Interviewer: The target is the bacterial ribonuclease VapC: MKYLLDTNVVSELIKKQPNPNVVQWVDAQDATRMYLSVITLGEIRKGVEKLPPSPRKEKIFTWLSSELLLRFDGRVLPLTTEAMLRWGELTGQLEMQGTILSAIDSLIAAIALHAQCTLVTRNTDDFRGIGIPLLNPWKTRPEETA

The starting minibinder is: MLSEEERAEYKRLLRRGFLFFFFRYAFWGYDPDDPDSRAYVELYERFYGDGPPPYRKYSEEDDALIEELIDSLD

In silico complex, binder last:
Amino acid sequence: MKYLLDTNVVSELIKKQPNPNVVQWVDAQDATRMYLSVITLGEIRKGVEKLPPSPRKEKIFTWLSSELLLRFDGRVLPLTTEAMLRWGELTGQLEMQGTILSAIDSLIAAIALHAQCTLVTRNTDDFRGIGIPLLNPWKTRPEETA
Amino acid sequence: MLSEEERAEYKRLLRRGFLFFFFRYAFWGYDPDDPDSRAYVELYERFYGDGPPPYRKYSEEDDALIEELIDSLD
Repeated sequence: MKYLLDTNVVSELIKKQPNPNVVQWVDAQDATRMYLSVITLGEIRKGVEKLPPSPRKEKIFTWLSSELLLRFDGRVLPLTTEAMLRWGELTGQLEMQGTILSAIDSLIAAIALHAQCTLVTRNTDDFRGIGIPLLNPWKTRPEETA
Repeated sequence: MLSEEERAEYKRLLRRGFLFFFFRYAFWGYDPDDPDSRAYVELYERFYGDGPPPYRKYSEEDDALIEELIDSLD
């Protein structure tokens, strides 16, 4: 099972006191099945750009541009032609049903759909009805087996 | 800095764990009282020749910067 982490999962993991259910779920998973999308990288890069200049900002940028990319090498999902064709199909069908996703959410959903990933997000209600597997680690505990 | 072989071995060793500590260390630093934090630093030092970004206690200003980043990722 491949898991695509939404941006809100990444932002939770970098909090000073992250939600313990999210931490436990992430640490229980096989890291080779954990994916990011280029959309999340773009969102983090945008957030970094908006920070006031400081040595700390430069360190965060270096972490993003080298260490995160190294850690997830081979597991950062691109925005391909095929994913965009799937995006058009998805968003067209949703609009005919009266459902509107934000641009960012619809792109992440299309990438997850194309790559056959479970989308891991805090906001599963936002994605309900689009036909991808969803997981909310804030509310889901890893199955405990004795 | 790392050779291709060293980079591949580093990635292989990290693929099966330490994901949360990868994020924790990058933003909030090393906790010497946490065995998993120590294990992560030892692995990093093995491949980079230095520890990961130096442990330091961040100021309230650094904390606010990180919180600002988090808020922007809503």

Designer: All structures and binding outcomes here are computed predictions, not measurements.

Interviewer: The first variant is p.Tyr58Arg + p.Glu68Lys. In the binder, loop residue Tyr58 rests on target Arg56, and Glu68 in helix 4 on target Leu51. What happens?

Designer: Predicted binding is unchanged, so the starting design remains the reference, our best so far. Lys68 touches target Leu51 and Pro52, while Arg58 sits near the like-charged target Lys16. A small gain and a small penalty may cancel.

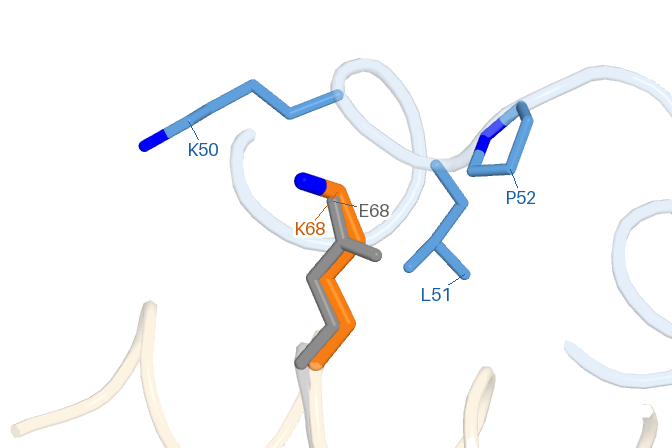
Position 68 in p.Glu68Lys, with the old side chain gray, the new one orange, and target Lys50, Leu51 and Pro52 blue. Throughout, dashed lines are the polar contacts of just the one model drawn; a bond that most other predictions lack is treated as absent in the text.

Interviewer: What about p.Ala26Phe in helix 2? The alanine touches target Trp63, and its backbone hydrogen-bonds to target Arg56.

Designer: It is predicted to be neutral and is not kept. The phenylalanine preserves both contacts and reaches target Glu67, so there seems to be room for a ring but little reward.

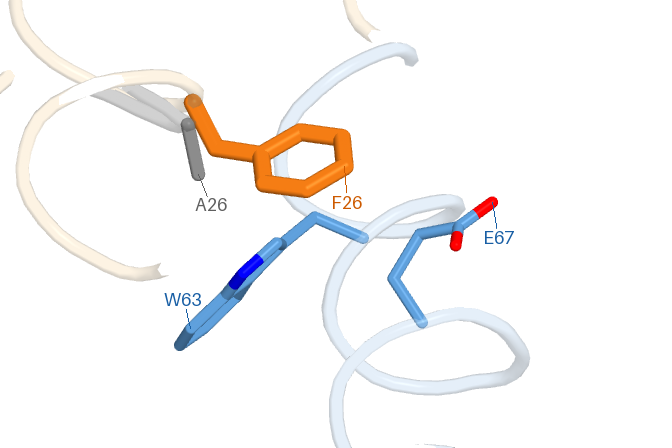
The p.Ala26Phe mutation beside target Trp63 and Glu67.

Interviewer: Next is p.Phe20Arg + p.Asp50Pro. Phe20, in helix 2, lies against target Pro18 and Val23; loop residue Asp50 has no lasting target contact.

Designer: The variant ranks level with the reference, which stays. Arg20 gives up Pro18, keeps Val23 and forms a salt bridge with target Asp27, perhaps an even trade. Pro50 makes no stable contact.

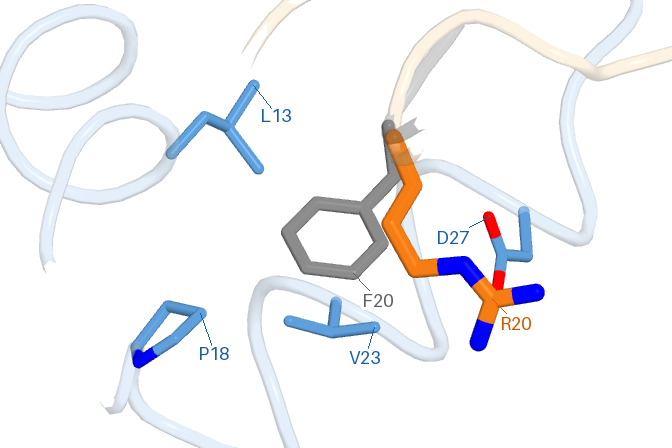
The p.Phe20Arg mutation among target Leu13, Pro18, Val23 and Asp27.

Interviewer: And p.Phe18Leu + p.Phe22Tyr? Loop residue Phe18 grazes target Arg71, while Phe22 in helix 2 nestles among target Trp63, Glu67, Leu68 and Arg71.

Designer: Predicted binding is reduced, and we drop the pair. The complex cannot be modelled with confidence, so contacts offer no explanation, and either mutation could be responsible.

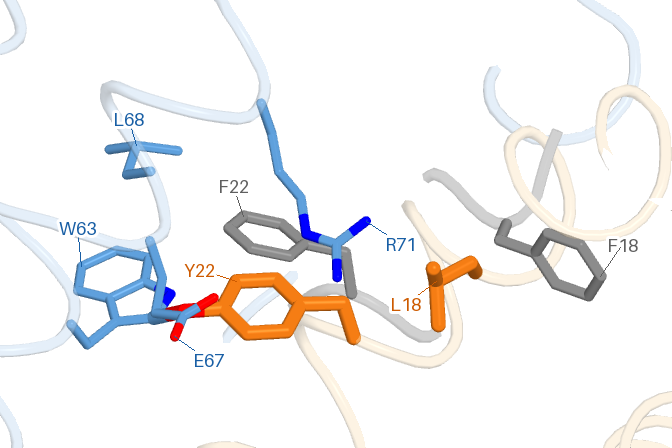
The p.Phe18Leu + p.Phe22Tyr mutations with target Trp63, Glu67, Leu68 and Arg71.

Interviewer: Now p.Phe20Arg + p.Pro53Val. Phe20 again starts on target Pro18 and Val23, and loop residue Pro53 has no consistent partner on the target.

Designer: Predicted binding is improved, making this the new reference. Arg20 pairs with target Asp27, and Val53 brushes target Lys59. Elsewhere, binder Phe23 reaches target Phe72, and binder Asp63 gains a salt bridge to target Arg56. Replacing proline may let the loop settle differently, but neither mutation appears alone, so the credit belongs to the pair.

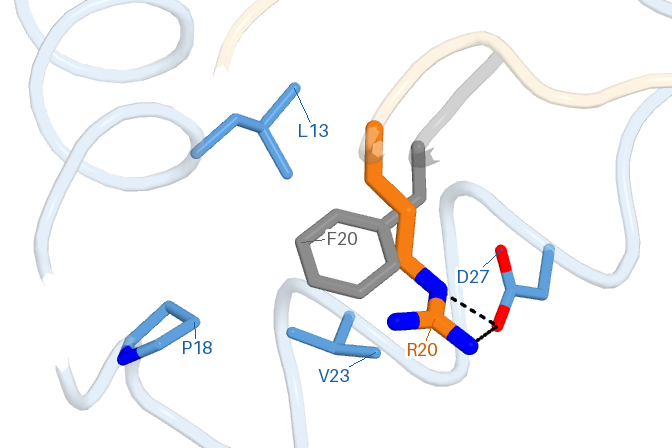
The p.Phe20Arg mutation with target Leu13, Pro18, Val23 and Asp27.

Interviewer: How does p.Ile70Leu fare? This helix 4 isoleucine contacts target Ser11, Ile14 and Lys15.

Designer: It makes no appreciable difference to predicted binding, so Ile70 stays. Leucine touches the same residues, suggesting that either shape of this hydrophobic side chain fits.

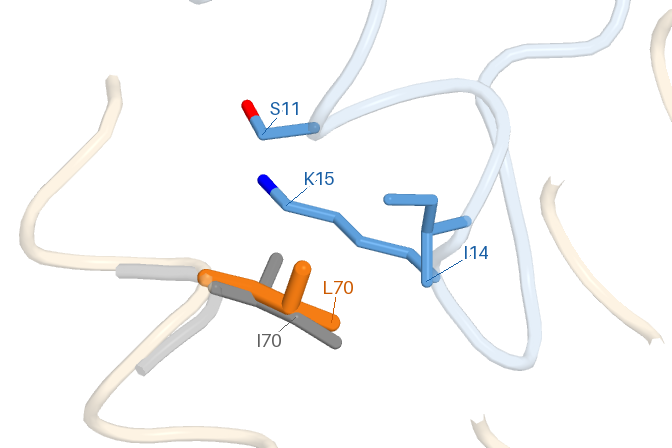
The p.Ile70Leu mutation against target Ser11, Ile14 and Lys15.

Interviewer: Take p.Tyr10Val + p.Trp28Asp. Tyr10 in helix 1 leans on target Leu70. Trp28 in helix 2 lies along target Lys16 and hydrogen-bonds to the backbone of target Ile14.

Designer: The pair is predicted to be strongly deleterious and is discarded. No reliable binding arrangement emerges. Both mutations remove large rings, and aspartate would normally be unable to donate tryptophan's hydrogen bond, but their effects cannot be separated.

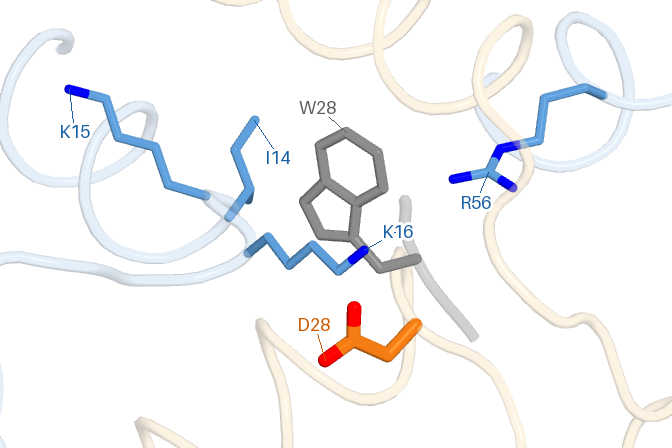
The p.Trp28Asp mutation near target Ile14, Lys15, Lys16 and Arg56.

Interviewer: What of p.Phe23Met + p.Glu67Leu? Phe23 in helix 2 sits among target Val10, Leu13, Trp63, Leu68 and Phe72. The binder's Glu67, in helix 4, just skims target Lys16.

Designer: This ranks far lower, with no trustworthy model of the complex, and the reference stands. I suspect flexible methionine fills that hydrophobic pocket less well than a rigid ring, though losing the binder's negative charge could also matter.

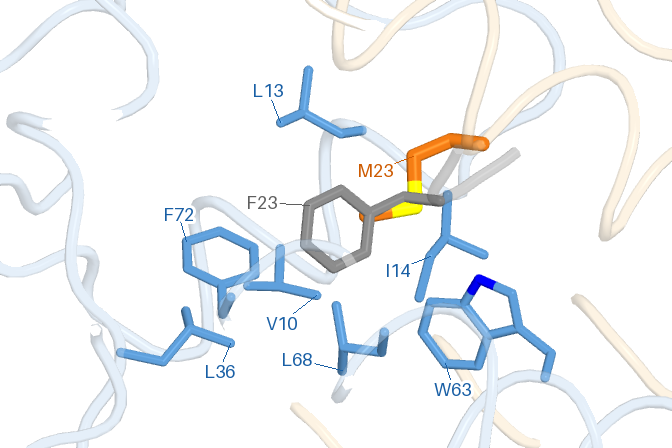
The p.Phe23Met mutation amid target Val10, Leu13, Trp63, Leu68 and Phe72.

Interviewer: Then comes p.Ile66Val in helix 4, where the isoleucine presses on target Leu51 and Arg56.

Designer: That is predicted to impair binding, so we retain isoleucine. Valine only grazes target Ile14, Arg56 and Ile60, and binder Asp63 loses its salt bridge to Arg56. One carbon shorter, valine probably cannot fill the space.

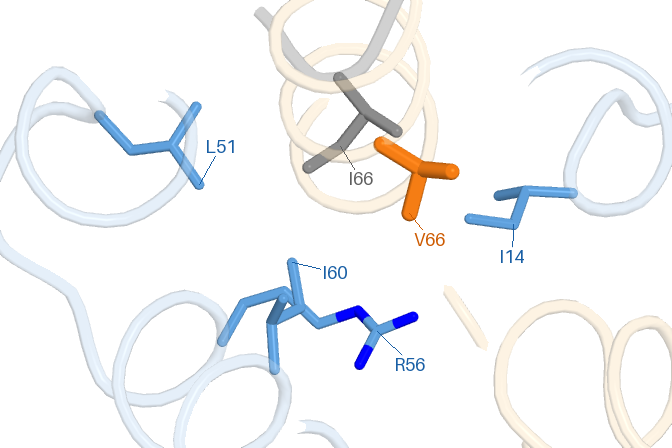
The p.Ile66Val mutation with target Ile14, Leu51, Arg56 and Ile60.

Interviewer: And p.Gly17Leu, in the loop between helices 1 and 2? The glycine's backbone hydrogen-bonds to target Arg71.

Designer: The variant ranks lower and is set aside. Leu17 loses that bond and finds no steady contact in return. The loop may shift to accommodate this particular side chain.

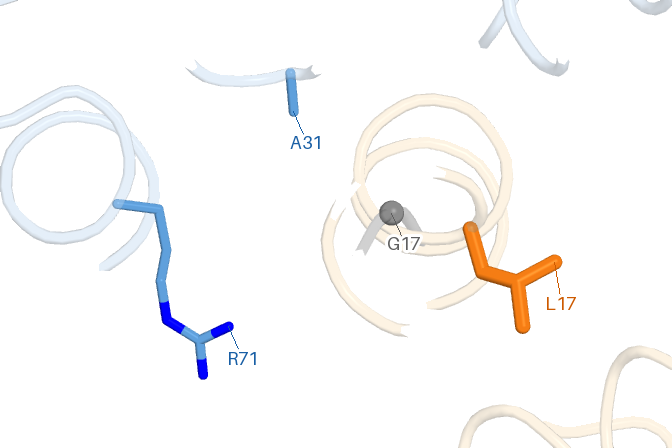
The p.Gly17Leu mutation near target Ala31 and Arg71.

Interviewer: What does p.Trp28Gln do on its own? The tryptophan has its hydrogen bond to the target Ile14 backbone and its packing against target Lys16.

Designer: Predicted binding is reduced, so Trp28 remains. Glutamine preserves the hydrogen bond and touches target Lys15 and Lys16. The bond alone therefore seems insufficient, and the broad indole ring probably contributes too.

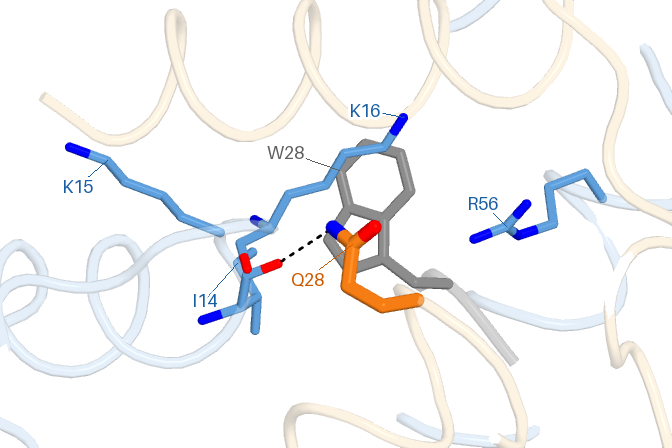
The p.Trp28Gln mutation beside target Ile14, Lys15, Lys16 and Arg56.

Interviewer: Consider p.Arg20Lys. The arginine touches target Val23 and forms the salt bridge with target Asp27.

Designer: It is predicted to be deleterious, and we keep arginine. Lysine still pairs with Asp27 but no longer packs against Val23. Arginine's longer reach and flat end may offer something beyond charge.

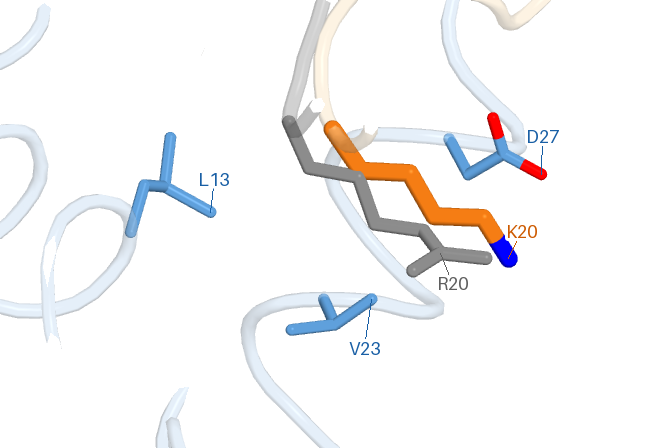
The p.Arg20Lys mutation with target Leu13, Val23 and Asp27.

Interviewer: Next, p.Trp28Phe + p.Asp63Ser. Trp28 engages target Ile14 and Lys16, while binder Asp63 in helix 4 makes salt bridges to target Lys16 and Arg56.

Designer: Predicted binding is sharply reduced, and the pair is rejected. The binder's placement becomes uncertain. Phenylalanine lacks the indole's hydrogen-bond donor, and serine removes the charge facing a positive patch; either loss, or both, could explain it.

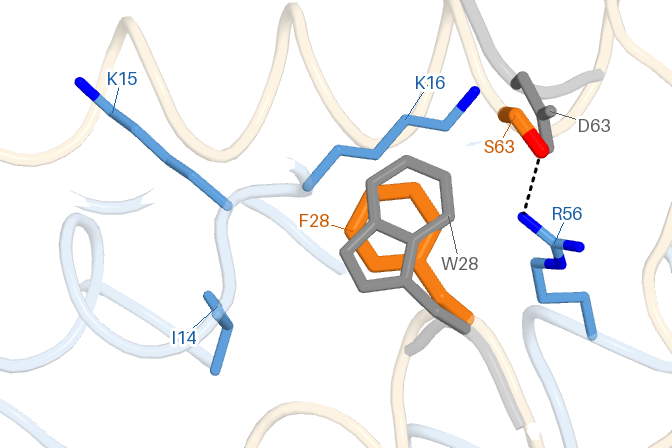
The p.Trp28Phe + p.Asp63Ser mutations near target Ile14, Lys15, Lys16 and Arg56.

Interviewer: What about p.Phe22Tyr alone? The ring sits among target Trp63, Glu67, Leu68 and Arg71, and its backbone hydrogen-bonds to Trp63.

Designer: It ranks below the reference, so Phe22 stays. Tyrosine keeps the packing and adds hydrogen bonds to the backbone of target Glu67 and Leu68. Those may not repay the cost of burying a hydroxyl, and binder Asp63 also loses its bridge to target Arg56.

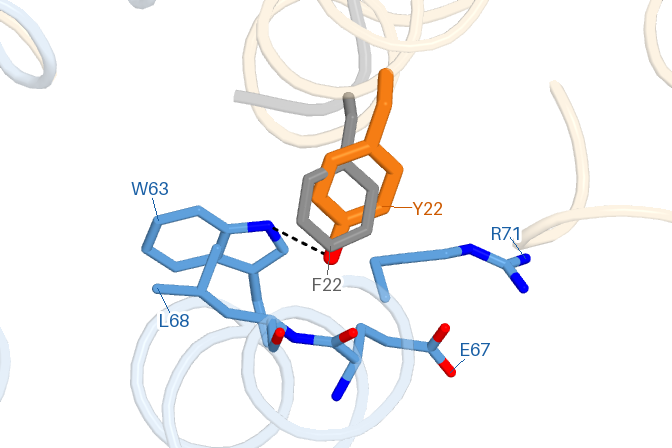
The p.Phe22Tyr mutation among target Trp63, Glu67, Leu68 and Arg71.

Interviewer: Now p.Phe18Ser, at the loop residue that makes only glancing contact with target Arg71.

Designer: This is predicted to be beneficial and becomes the reference. The Ser18 backbone hydrogen-bonds to Arg71, as does that of binder Arg15, and binder Tyr10 reaches target Glu67. Shedding a little-used ring may let the loop lie closer. The gain comes even though binder Arg20 loses its salt bridge to target Asp27.

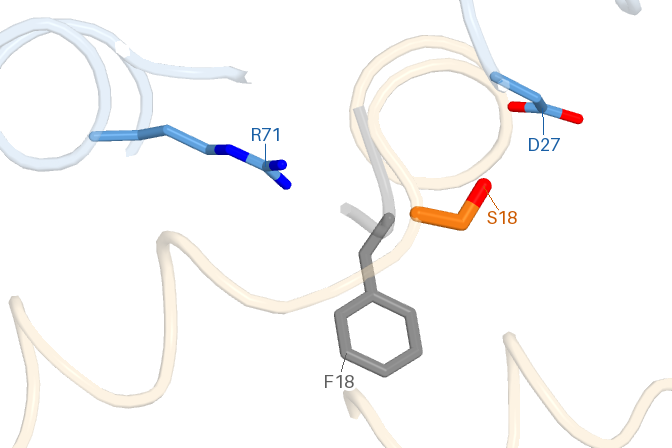
The p.Phe18Ser mutation with target Asp27 and Arg71.

Interviewer: And next door, p.Gly17Phe? Glycine still has its backbone hydrogen bond to target Arg71.

Designer: Predicted binding is improved, and Phe17 is carried forward. Unlike leucine, it retains that bond. Binder Leu19 regains contact with target Met34, and binder Arg20 bonds to the backbone of target Leu13 and Lys15, though binder Leu14 and Arg15 lose bonds to Arg71. The ring has no clear target contact, so its effect may be indirect. Leucine's result also comes from a loop without Ser18, which limits the comparison.

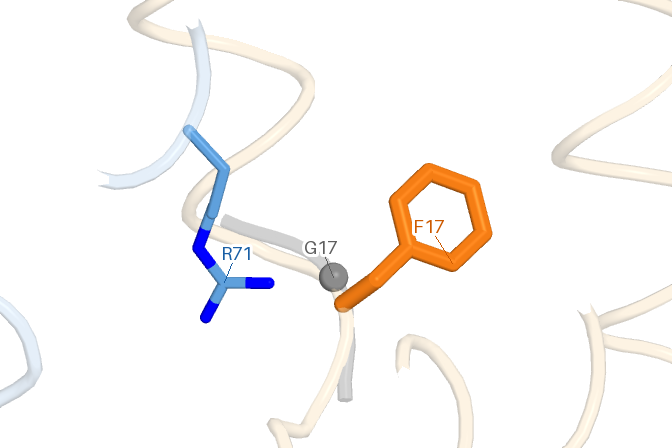
The p.Gly17Phe mutation beside target Arg71.

Interviewer: How about p.Phe27Arg in helix 2? The ring fits against target Ile14, Ile60 and Trp63, and its backbone hydrogen-bonds to target Arg56.

Designer: The mutation is predicted to impair binding and is not adopted. Arginine leaves Ile60 and Trp63, lies along target Ile14, Lys15 and Lys16, and bonds to the Ile14 backbone. Vacating a hydrophobic site while bringing positive charge near Lys16 probably outweighs the new bond.

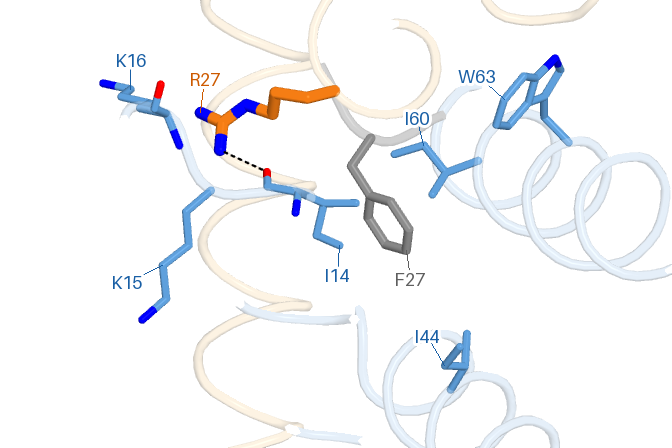
The p.Phe27Arg mutation with target Ile14, Lys16, Ile60 and Trp63.

Interviewer: Take p.Tyr10Phe + p.Leu69Met. Tyr10 packs against target Glu67 and Leu70 and hydrogen-bonds to Glu67. Leu69 in helix 4 covers target Gly47, Val48 and Leu51.

Designer: The variant ranks higher and takes over as the reference. Phe10 keeps the packing without the hydrogen bond, Met69 covers the same patch, and binder Leu14 regains its backbone bond to target Arg71. A subtly better fit is plausible, but the contacts do not show which mutation helps.

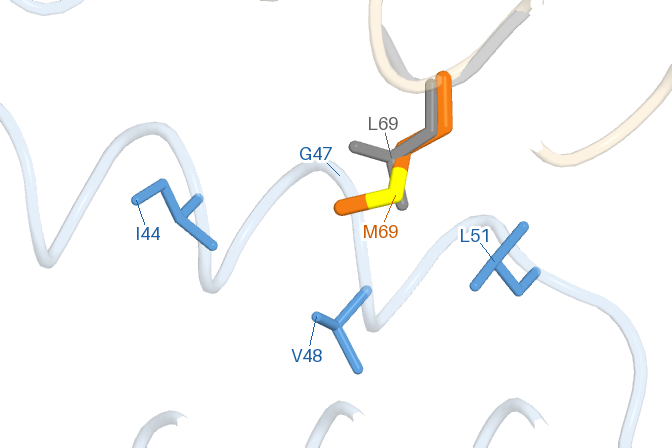
The p.Leu69Met mutation against target Ile44, Gly47, Val48 and Leu51.

Interviewer: Which design is best overall?

Designer: That last one, which ranks far above the start and has a confidently predicted interface. It carries p.Tyr10Phe + p.Gly17Phe + p.Phe18Ser + p.Phe20Arg + p.Pro53Val + p.Leu69Met.

Its sequence is: MLSEEERAEFKRLLRRFSLRFFFRYAFWGYDPDDPDSRAYVELYERFYGDGPVPYRKYSEEDDALIEEMIDSLD

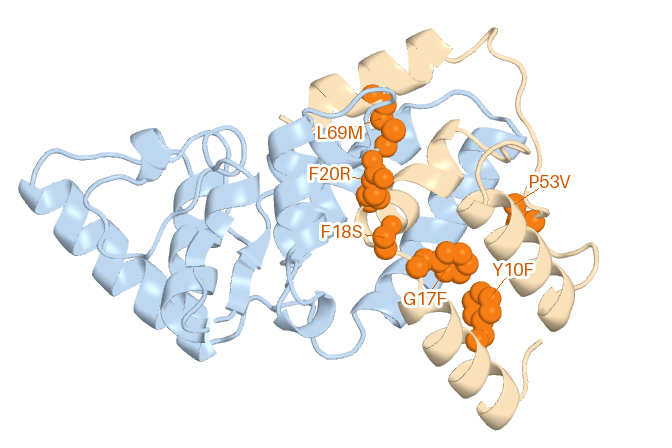
The whole final complex, with the target pale blue, the binder pale orange, and side chains that differ from the start as orange spheres.

Interviewer: So what does this target want from a binder?

Designer: The predictions favor an aromatic core on helix 2, with binder Phe22, Phe23 and Phe27 gathered around target Trp63, and binder Trp28 offering both a broad ring and a hydrogen bond at target Ile14 to Lys16. Position 20 prefers arginine to lysine near target Val23 and Asp27.

On helix 4, they favor hydrophobic side chains: isoleucine over valine at 66, methionine or leucine at 69, and isoleucine or leucine at 70. Binder Asp63 complements target Lys16 and Arg56, although its evidence, like that for Phe23, comes from a paired mutation. Near target Arg71, they favor a binder loop with Phe17 and a small Ser18 that keeps backbone hydrogen bonding available.

They disfavor a hydroxyl on the binder's ring at 22, arginine at 27, and smaller replacements for Trp28. An added hydrogen bond or a preserved salt bridge does not by itself ensure better predicted binding, especially when hydrophobic packing is lost.